Side-chain requirements of a minibinder against a Streptomyces restriction endonuclease

The site on this Streptomyces restriction endonuclease posed the problem of covering an uneven, largely nonpolar helical surface that also carried acidic groups. Alanines and glycines offered little side-chain area, whereas a leucine, a valine, a tryptophan and a phenylalanine offered much more. A binder had to follow this relief while accommodating nearby aspartates and a glutamate. The structures and effects on binding described here came from structure prediction, and are presumably fair estimates rather than measurements.

The target sequence was: MSGVDAKPDGAALASVTVRAAAAWFLDQRTLSRHGTVRAFEEGFRRTLGELLPHVEQLAAALPADDVPAKVALAALAEARRRLDEDEAAGLRGEVERVRRIAKSVLALCGHHDVLTSLRTYESAGRRPSAEGEDAP

The starting binder, a helical protein of 74 residues, was: SKPTLKFLIILFKITERIFKKGPPKVKFAVFVAQNIADKMLENAEEFSEEDQKKIKLMKERLDEIMEEIEKAEQ

The predicted pose of the binder on its target:
């Protein structure tokens, strides 16, 4: 009775796809054509439109001084700043702008994983023994 | 032994699994896989004859999938 191992979570599949796209785009050594760069940008922007609110929600569920949450929120702010950058005049400038967006995609995917893992660990780690001994 | 071919195979398998779930996310995945396959075919001599056949087959299927996605968007 093996559950639904053939039906991965849609969010996980989208994350795998966009990570591959960002990594591939960052690994290109020659400039992609303008239309290709625009299509990657559109995909990255659509992805960040879904990912950023989700990461923000995960971070908001943690204490205000939680270090992983603070680091994730800093990366989120940087991603928003990059999304607001003006278009460059030429293809190389546009490729570099979209490369910065791709780096934010990878960073936010990483922070999403960290924050999700912390929540899973807390849910699974229900307590063991209260180590509540009164230490001197 | 090429990391990029491994990426293409993984993306292809993902797109086949989620093709029926929703056009927008599948469309981007198919687009990415198409770009990778096209780049490999531009440099086909870097791959074995067997791998070239795999890349061409995957590219043909990706093109068919994209046509279906675009038809469904009408």
């Amino acid at each position: 009775m093996s559950g639904v191992d053939a039906k991965p979570d849609g969010a996980a599949l989208a994350s795998v796809t966009v990570r591959a796209a960002a990594a591939w785009f960052l690994d290109q050594r020659t400039l992609s054509r303008h239309g290709t760069v625009r299509a990657f940008e559109e995909g990255f922007r659509r992805t960040l439109g879904e990912l950023l609110p989700h990461v923000e929600q995960l971070a908001a569920a943690l204490p205000a001084d939680d270090v992983p949450a603070k680091v994730a929120l800093a990366a989120l702010a940087e991603a928003r700043r990059r999304l607001d950058e003006d278009e460059a005049a030429g293809l190389r400038g546009e490729v570099e702008r979209v490369r910065r967006i791709a780096k934010s995609v990878l960073a936010l995917c990483g922070h999403h994983d960290v924050l999700t893992s912390l929540r899973t660990y807390e849910s699974a780690g229900r307590r063991p023994s209260a180590e509540g001994e009164d230490a001197p | 032994s090429k990391p990029t071919l491994k990426f293409l195979i993984i993306l292809f398998k993902i797109t086949e699994r989620i093709f029926k779930k929703g056009p927008p996310k599948v469309k981007f995945a198919v687009f990415v896989a198409q770009n990778i396959a096209d780049k490999m075919l531009e440099n086909a001599e870097e791959f074995s004859e067997e791998d070239q056949k795999k890349i061409k087959l995957m590219k043909e299927r990706l093109d068919e999938i994209m046509e279906e996605i675009e038809k469904a968007e009408q």

Each candidate carried one or more swaps and was compared with the reference, the best design up to that point.

The first candidate changed valine 32 to phenylalanine in the binder's second helix, and predicted affinity was lower. Val32 had rested against target Ala21 and Phe40, whereas the variant could not be placed reliably on the target. The aromatic ring was probably too large for a space that suited a compact, branched side chain. Valine was retained.

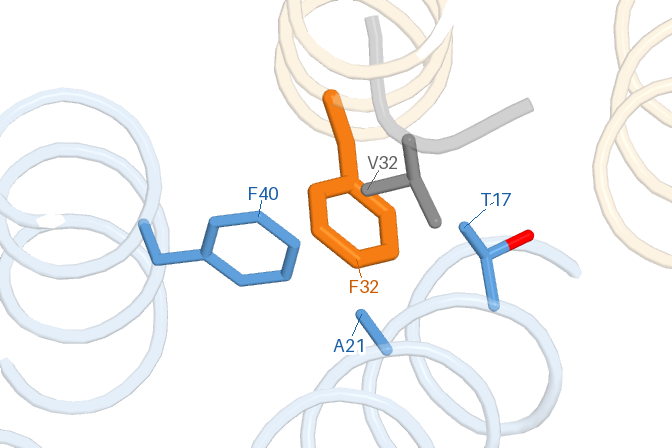
Valine 32 to phenylalanine, with the old side chain in gray, the new one in orange, and target Thr17, Ala21 and Phe40 in blue. Here and below, any dashes link polar atoms that lie close in one sampled model; the text follows the consensus of the predictions, so the two can differ.

Swapping isoleucine 14 to leucine in the first helix improved the modelled interface. Ile14 had touched target Leu13 and Val16, while Leu14 lay against Ala12 and Leu13. Elsewhere, binder Ile18 gained contact with target Asp9 and binder Val26 with target Leu13, although the salt bridge from binder Lys25 to target Glu50 was lost. Because the two isomers differ in where they branch, the benefit probably came from shape. This candidate became the reference.

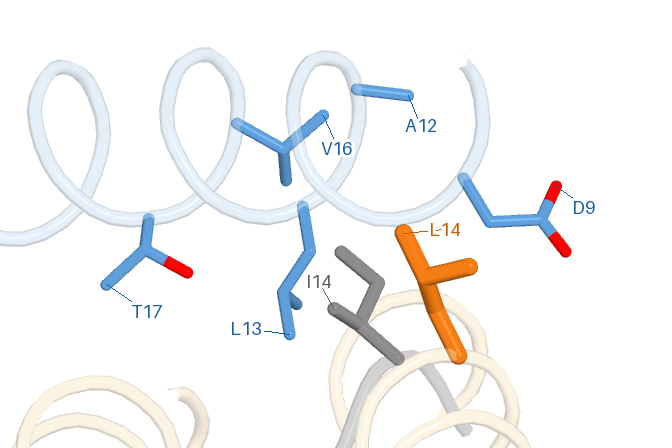
Isoleucine 14 to leucine, beside target Ala12, Leu13 and Val16.

A candidate combining leucine 11 to phenylalanine with lysine 39 to glutamine scored far below the reference. Leu11, in the first helix, had grazed target Leu13, Val16 and Thr17, and Lys39, in the second, had leaned on target Trp24. No dependable binding arrangement emerged for the variant. Crowding by the ring or loss of lysine's long aliphatic stem could have been responsible, and neither swap was kept.

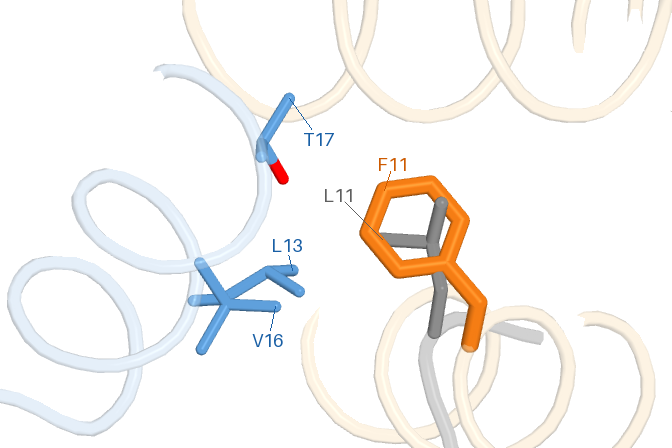
Leucine 11 to phenylalanine, near target Leu13, Val16 and Thr17.

Changing isoleucine 18 to glycine in the first helix was expected to reduce affinity. Ile18 had covered target Asp9 and Leu13, and without it the binder's position became uncertain. Glycine removes the side chain and also favors helices poorly, so both packing and local structure may have suffered. The reference stood.

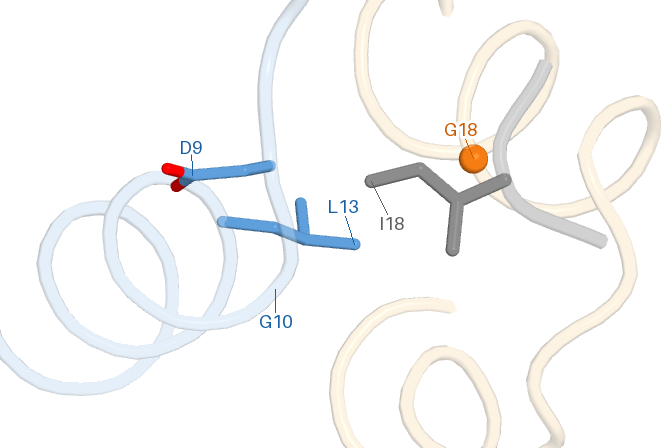
Isoleucine 18 to glycine, with target Asp9, Gly10 and Leu13.

When isoleucine 18 to lysine was paired with asparagine 35 to tryptophan, the modelled interface deteriorated sharply. In the reference, Ile18 met target Asp9 and Leu13, while Asn35 in the second helix met target Trp24 and Phe40. The variant had no well-defined placement and was dropped. A charge beside leucine and a bulky indole beside two aromatic rings were both plausible liabilities, which this pair could not separate.

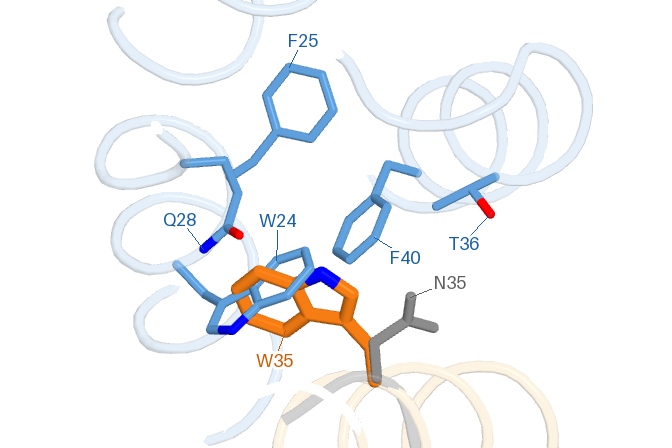
Asparagine 35 to tryptophan, laid onto the reference pose near target Trp24, Gln28 and Phe40.

The next candidate changed leucine 11 to phenylalanine and leucine 14 to phenylalanine, and predicted affinity was much lower. Binder Leu14 had sat against target Ala12 and Leu13, with Leu11 lightly touching Leu13, Val16 and Thr17. The new contacts could not be assigned with confidence. Two rings on successive turns may have held the first helix away from the target, and both leucines stayed.

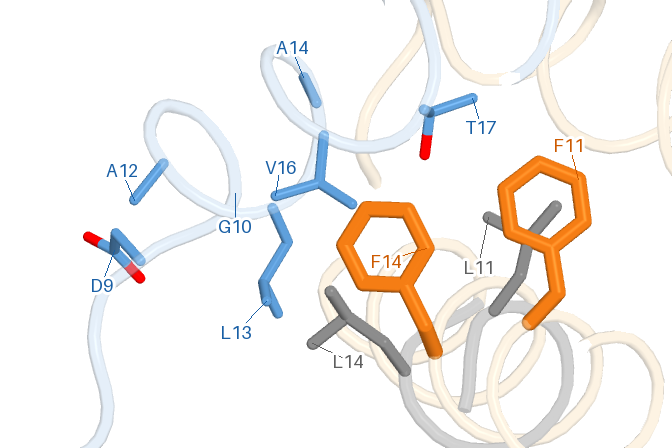
Leucine 11 to phenylalanine and leucine 14 to phenylalanine, opposite target Ala12, Leu13, Val16 and Thr17.

With isoleucine 36 to valine in the second helix, the binder scored far below the reference. Ile36 had packed against target Trp24, and the valine variant yielded no trustworthy complex. The penalty was large for the loss of a single methylene group, suggesting that the nonpolar side chain needed its full reach to meet the indole. Isoleucine was kept.

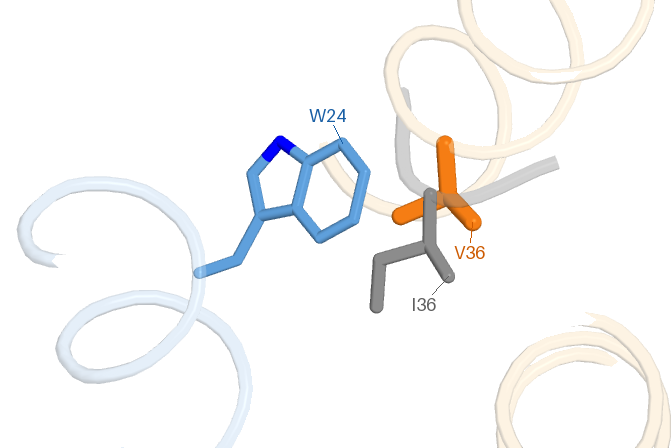
Isoleucine 36 to valine, next to target Trp24.

Together, isoleucine 18 to alanine and phenylalanine 28 to glutamate were expected to reduce affinity greatly. Phe28, in the second helix, had spread across target Thr17, Ala21, Phe40 and Gly43, while Ile18 had reached Asp9 and Leu13. The variant's binding mode was unresolved, and it was set aside. Burying a carboxylate on that mostly nonpolar patch would probably be costly, but the shorter side chain at position 18 may also have contributed.

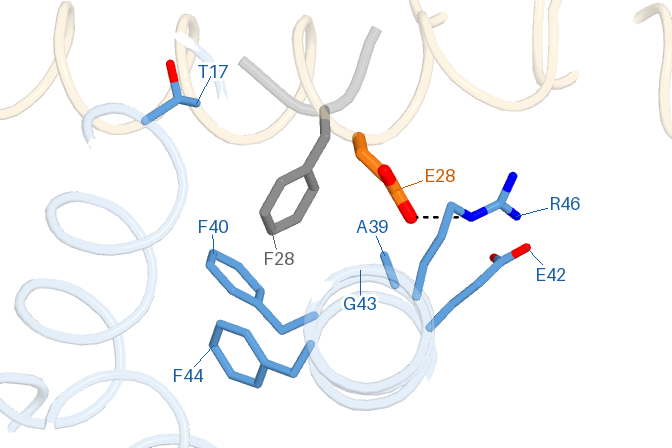
Phenylalanine 28 to glutamate, among target Thr17, Phe40 and Gly43.

Made alone, the swap of isoleucine 18 to lysine gave much lower predicted affinity. The contacts with target Asp9 and Leu13 gave way to an uncertain placement. Lysine might in principle have paired with Asp9, but this result and the glycine variant both suggested that nonpolar cover of Leu13 mattered more. The swap was discarded. It could also account for the earlier result with Trp35, leaving that tryptophan's own effect unknown.

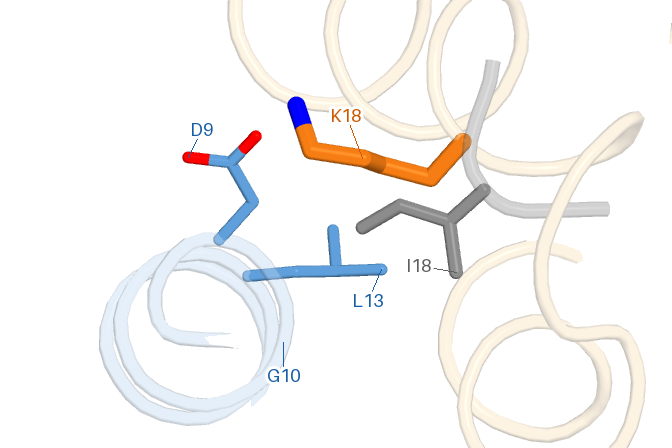
Isoleucine 18 to lysine, beside target Asp9, Gly10 and Leu13.

A candidate carrying valine 26 to alanine and asparagine 35 to histidine, both in the second helix, scored far below the reference. Val26 had touched target Leu13, and Asn35 had lain against target Trp24 and Phe40. No reliable contacts took their place. Lost packing at one position or an ill-fitting ring at the other could explain the result, and neither swap went forward.

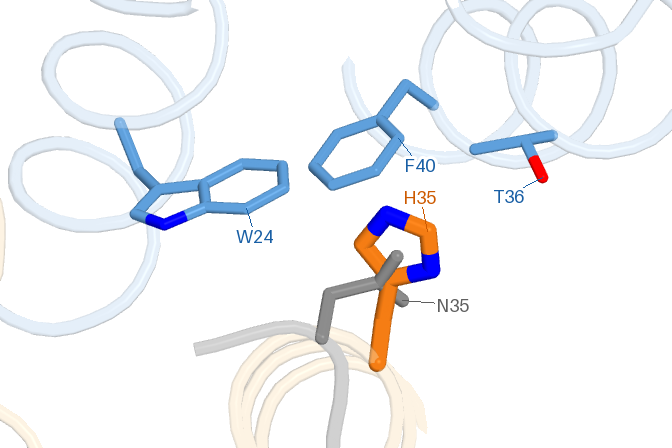
Asparagine 35 to histidine, with target Trp24, Thr36 and Phe40.

Combining isoleucine 18 to glycine with glutamate 60 to lysine made the modelled interface deteriorate severely. The side chain that had met target Asp9 and Leu13 was again absent, and the complex was again poorly defined. The penalty exceeded that of glycine alone, hinting at an added cost from the charge reversal. The contacts did not explain this, since Glu60, in the third helix, had no consistent partner on the target. The reference was unchanged.

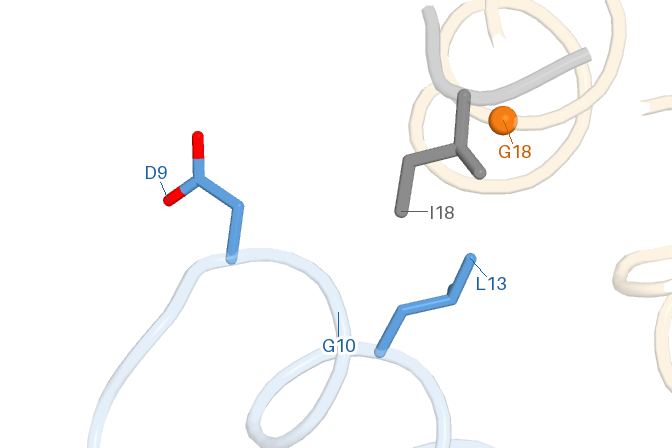
Isoleucine 18 to glycine, facing target Asp9, Gly10 and Leu13.

The swap of phenylalanine 7 to glutamate in the first helix gave much higher predicted affinity. Phe7 had rested on target Val16 and Ala20, whereas Glu7 made no persistent contact. The gains appeared elsewhere: binder Pro3 met target Ala23, binder Val32 packed against target Phe40, and binder Asn35 formed a backbone hydrogen bond with target Trp24. Removing the ring may have let the binder settle more closely, with the glutamate remaining in water. This candidate became the reference, carrying Glu7 and Leu14.

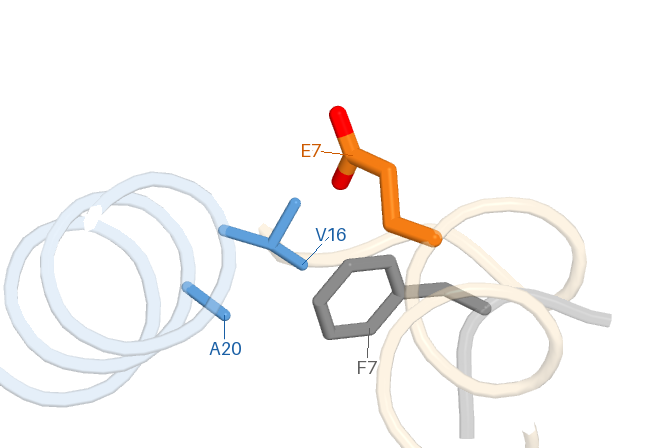
Phenylalanine 7 to glutamate, near target Val16 and Ala20.

Changing isoleucine 36 to aspartate was expected to reduce affinity substantially. Ile36 had contacted target Trp24, but the variant could not be positioned with any certainty. Aspartate is short, charged and a weak helix former. Like valine, it probably failed to supply the nonpolar surface that the indole required, and isoleucine remained.

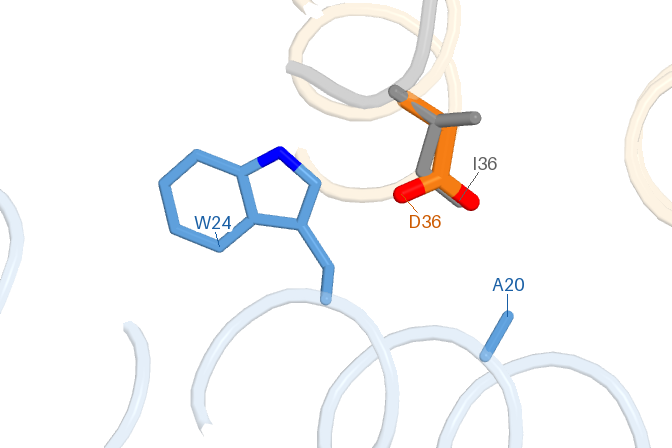
Isoleucine 36 to aspartate, laid onto the reference pose beside target Ala20 and Trp24.

A candidate with proline 23 to aspartate and lysine 39 to serine scored above the reference. Pro23, in the loop before the second helix, had made no stable contact, whereas Asp23 brushed target Gly10. Lys39 had by now only skimmed target Trp24 and Gln28, while Ser39 formed a hydrogen bond to Trp24. That bond may have helped, as may an aspartate near the start of a helix, but the contributions were not isolated. Both swaps entered the reference.

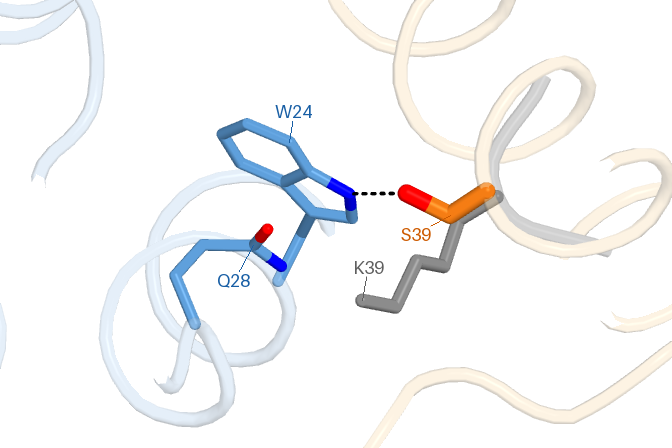
Lysine 39 to serine, with target Trp24 and Gln28.

After the swap of alanine 29 to phenylalanine in the second helix, the modelled interface deteriorated markedly. The methyl group of Ala29 had fitted against target Leu13 and Thr17, and no credible arrangement was found with the ring in its place. The helices probably approached too closely here to admit a large side chain. Alanine was retained.

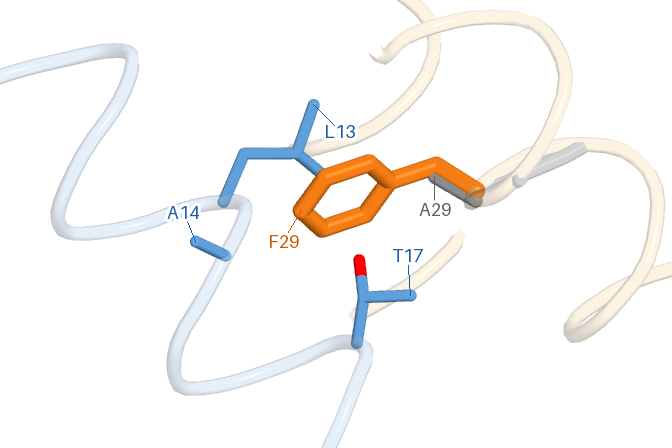
Alanine 29 to phenylalanine, laid onto the reference pose near target Leu13, Ala14 and Thr17.

Swapping lysine 25 to arginine in the second helix left predicted affinity about the same. In this reference Lys25 once more formed a salt bridge with target Glu50, whereas Arg25 lay against target Gly10. The new packing may have offset the lost ion pair, or the pair may have contributed little. Lysine was kept.

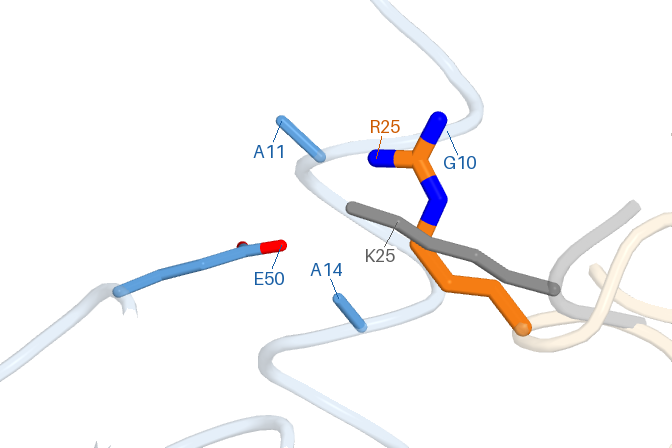
Lysine 25 to arginine, with target Gly10 and Glu50.

The best design overall combined phenylalanine 7 to glutamate, isoleucine 14 to leucine, proline 23 to aspartate and lysine 39 to serine. It scored far above the starting binder, and its interface was predicted with confidence.

Its sequence was: SKPTLKELIILFKLTERIFKKGDPKVKFAVFVAQNIADSMLENAEEFSEEDQKKIKLMKERLDEIMEEIEKAEQ

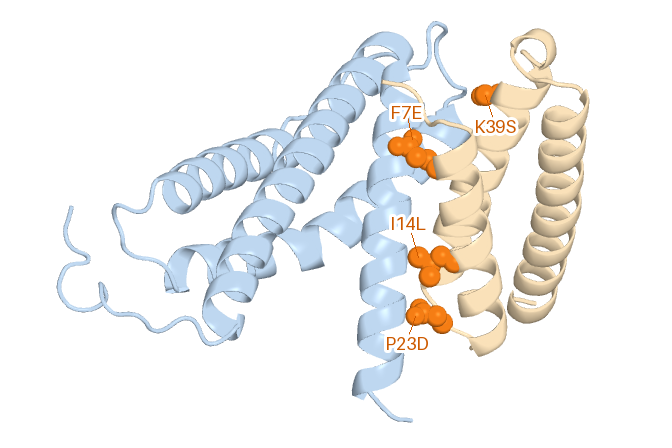
The whole final complex, with the target in pale blue, the binder in pale orange, and side chains that differ from the start as orange spheres.

The predictions favored a closely fitted nonpolar face built from two binder helices. On the first, the aliphatic Leu11, Leu14 and Ile18 covered the region around target Leu13 and Val16, with leucine preferred to isoleucine at position 14. On the second, the aromatic Phe28 and Phe31 met target Phe40, the compact Ala29 and Val32 fitted against target Thr17, and the full-length Ile36 reached target Ala20 and Trp24. Polar groups bordered this face: binder Lys21 and Lys25 paired with target Asp9 and Glu50, respectively, and binder Asn35 and Ser39 made hydrogen bonds with target Trp24.

The predictions disfavored phenylalanine at binder positions 29 and 32, and also at position 7, where a glutamate without lasting contact scored much higher. Shortening or charging the side chains at positions 18 and 36 was likewise unfavorable. The evidence against rings at positions 11, 14 and 35, or a carboxylate at 28, was less direct because it came only from paired swaps. Overall, modelled affinity appeared to depend on giving each position a side chain sized to the space that the target left for it.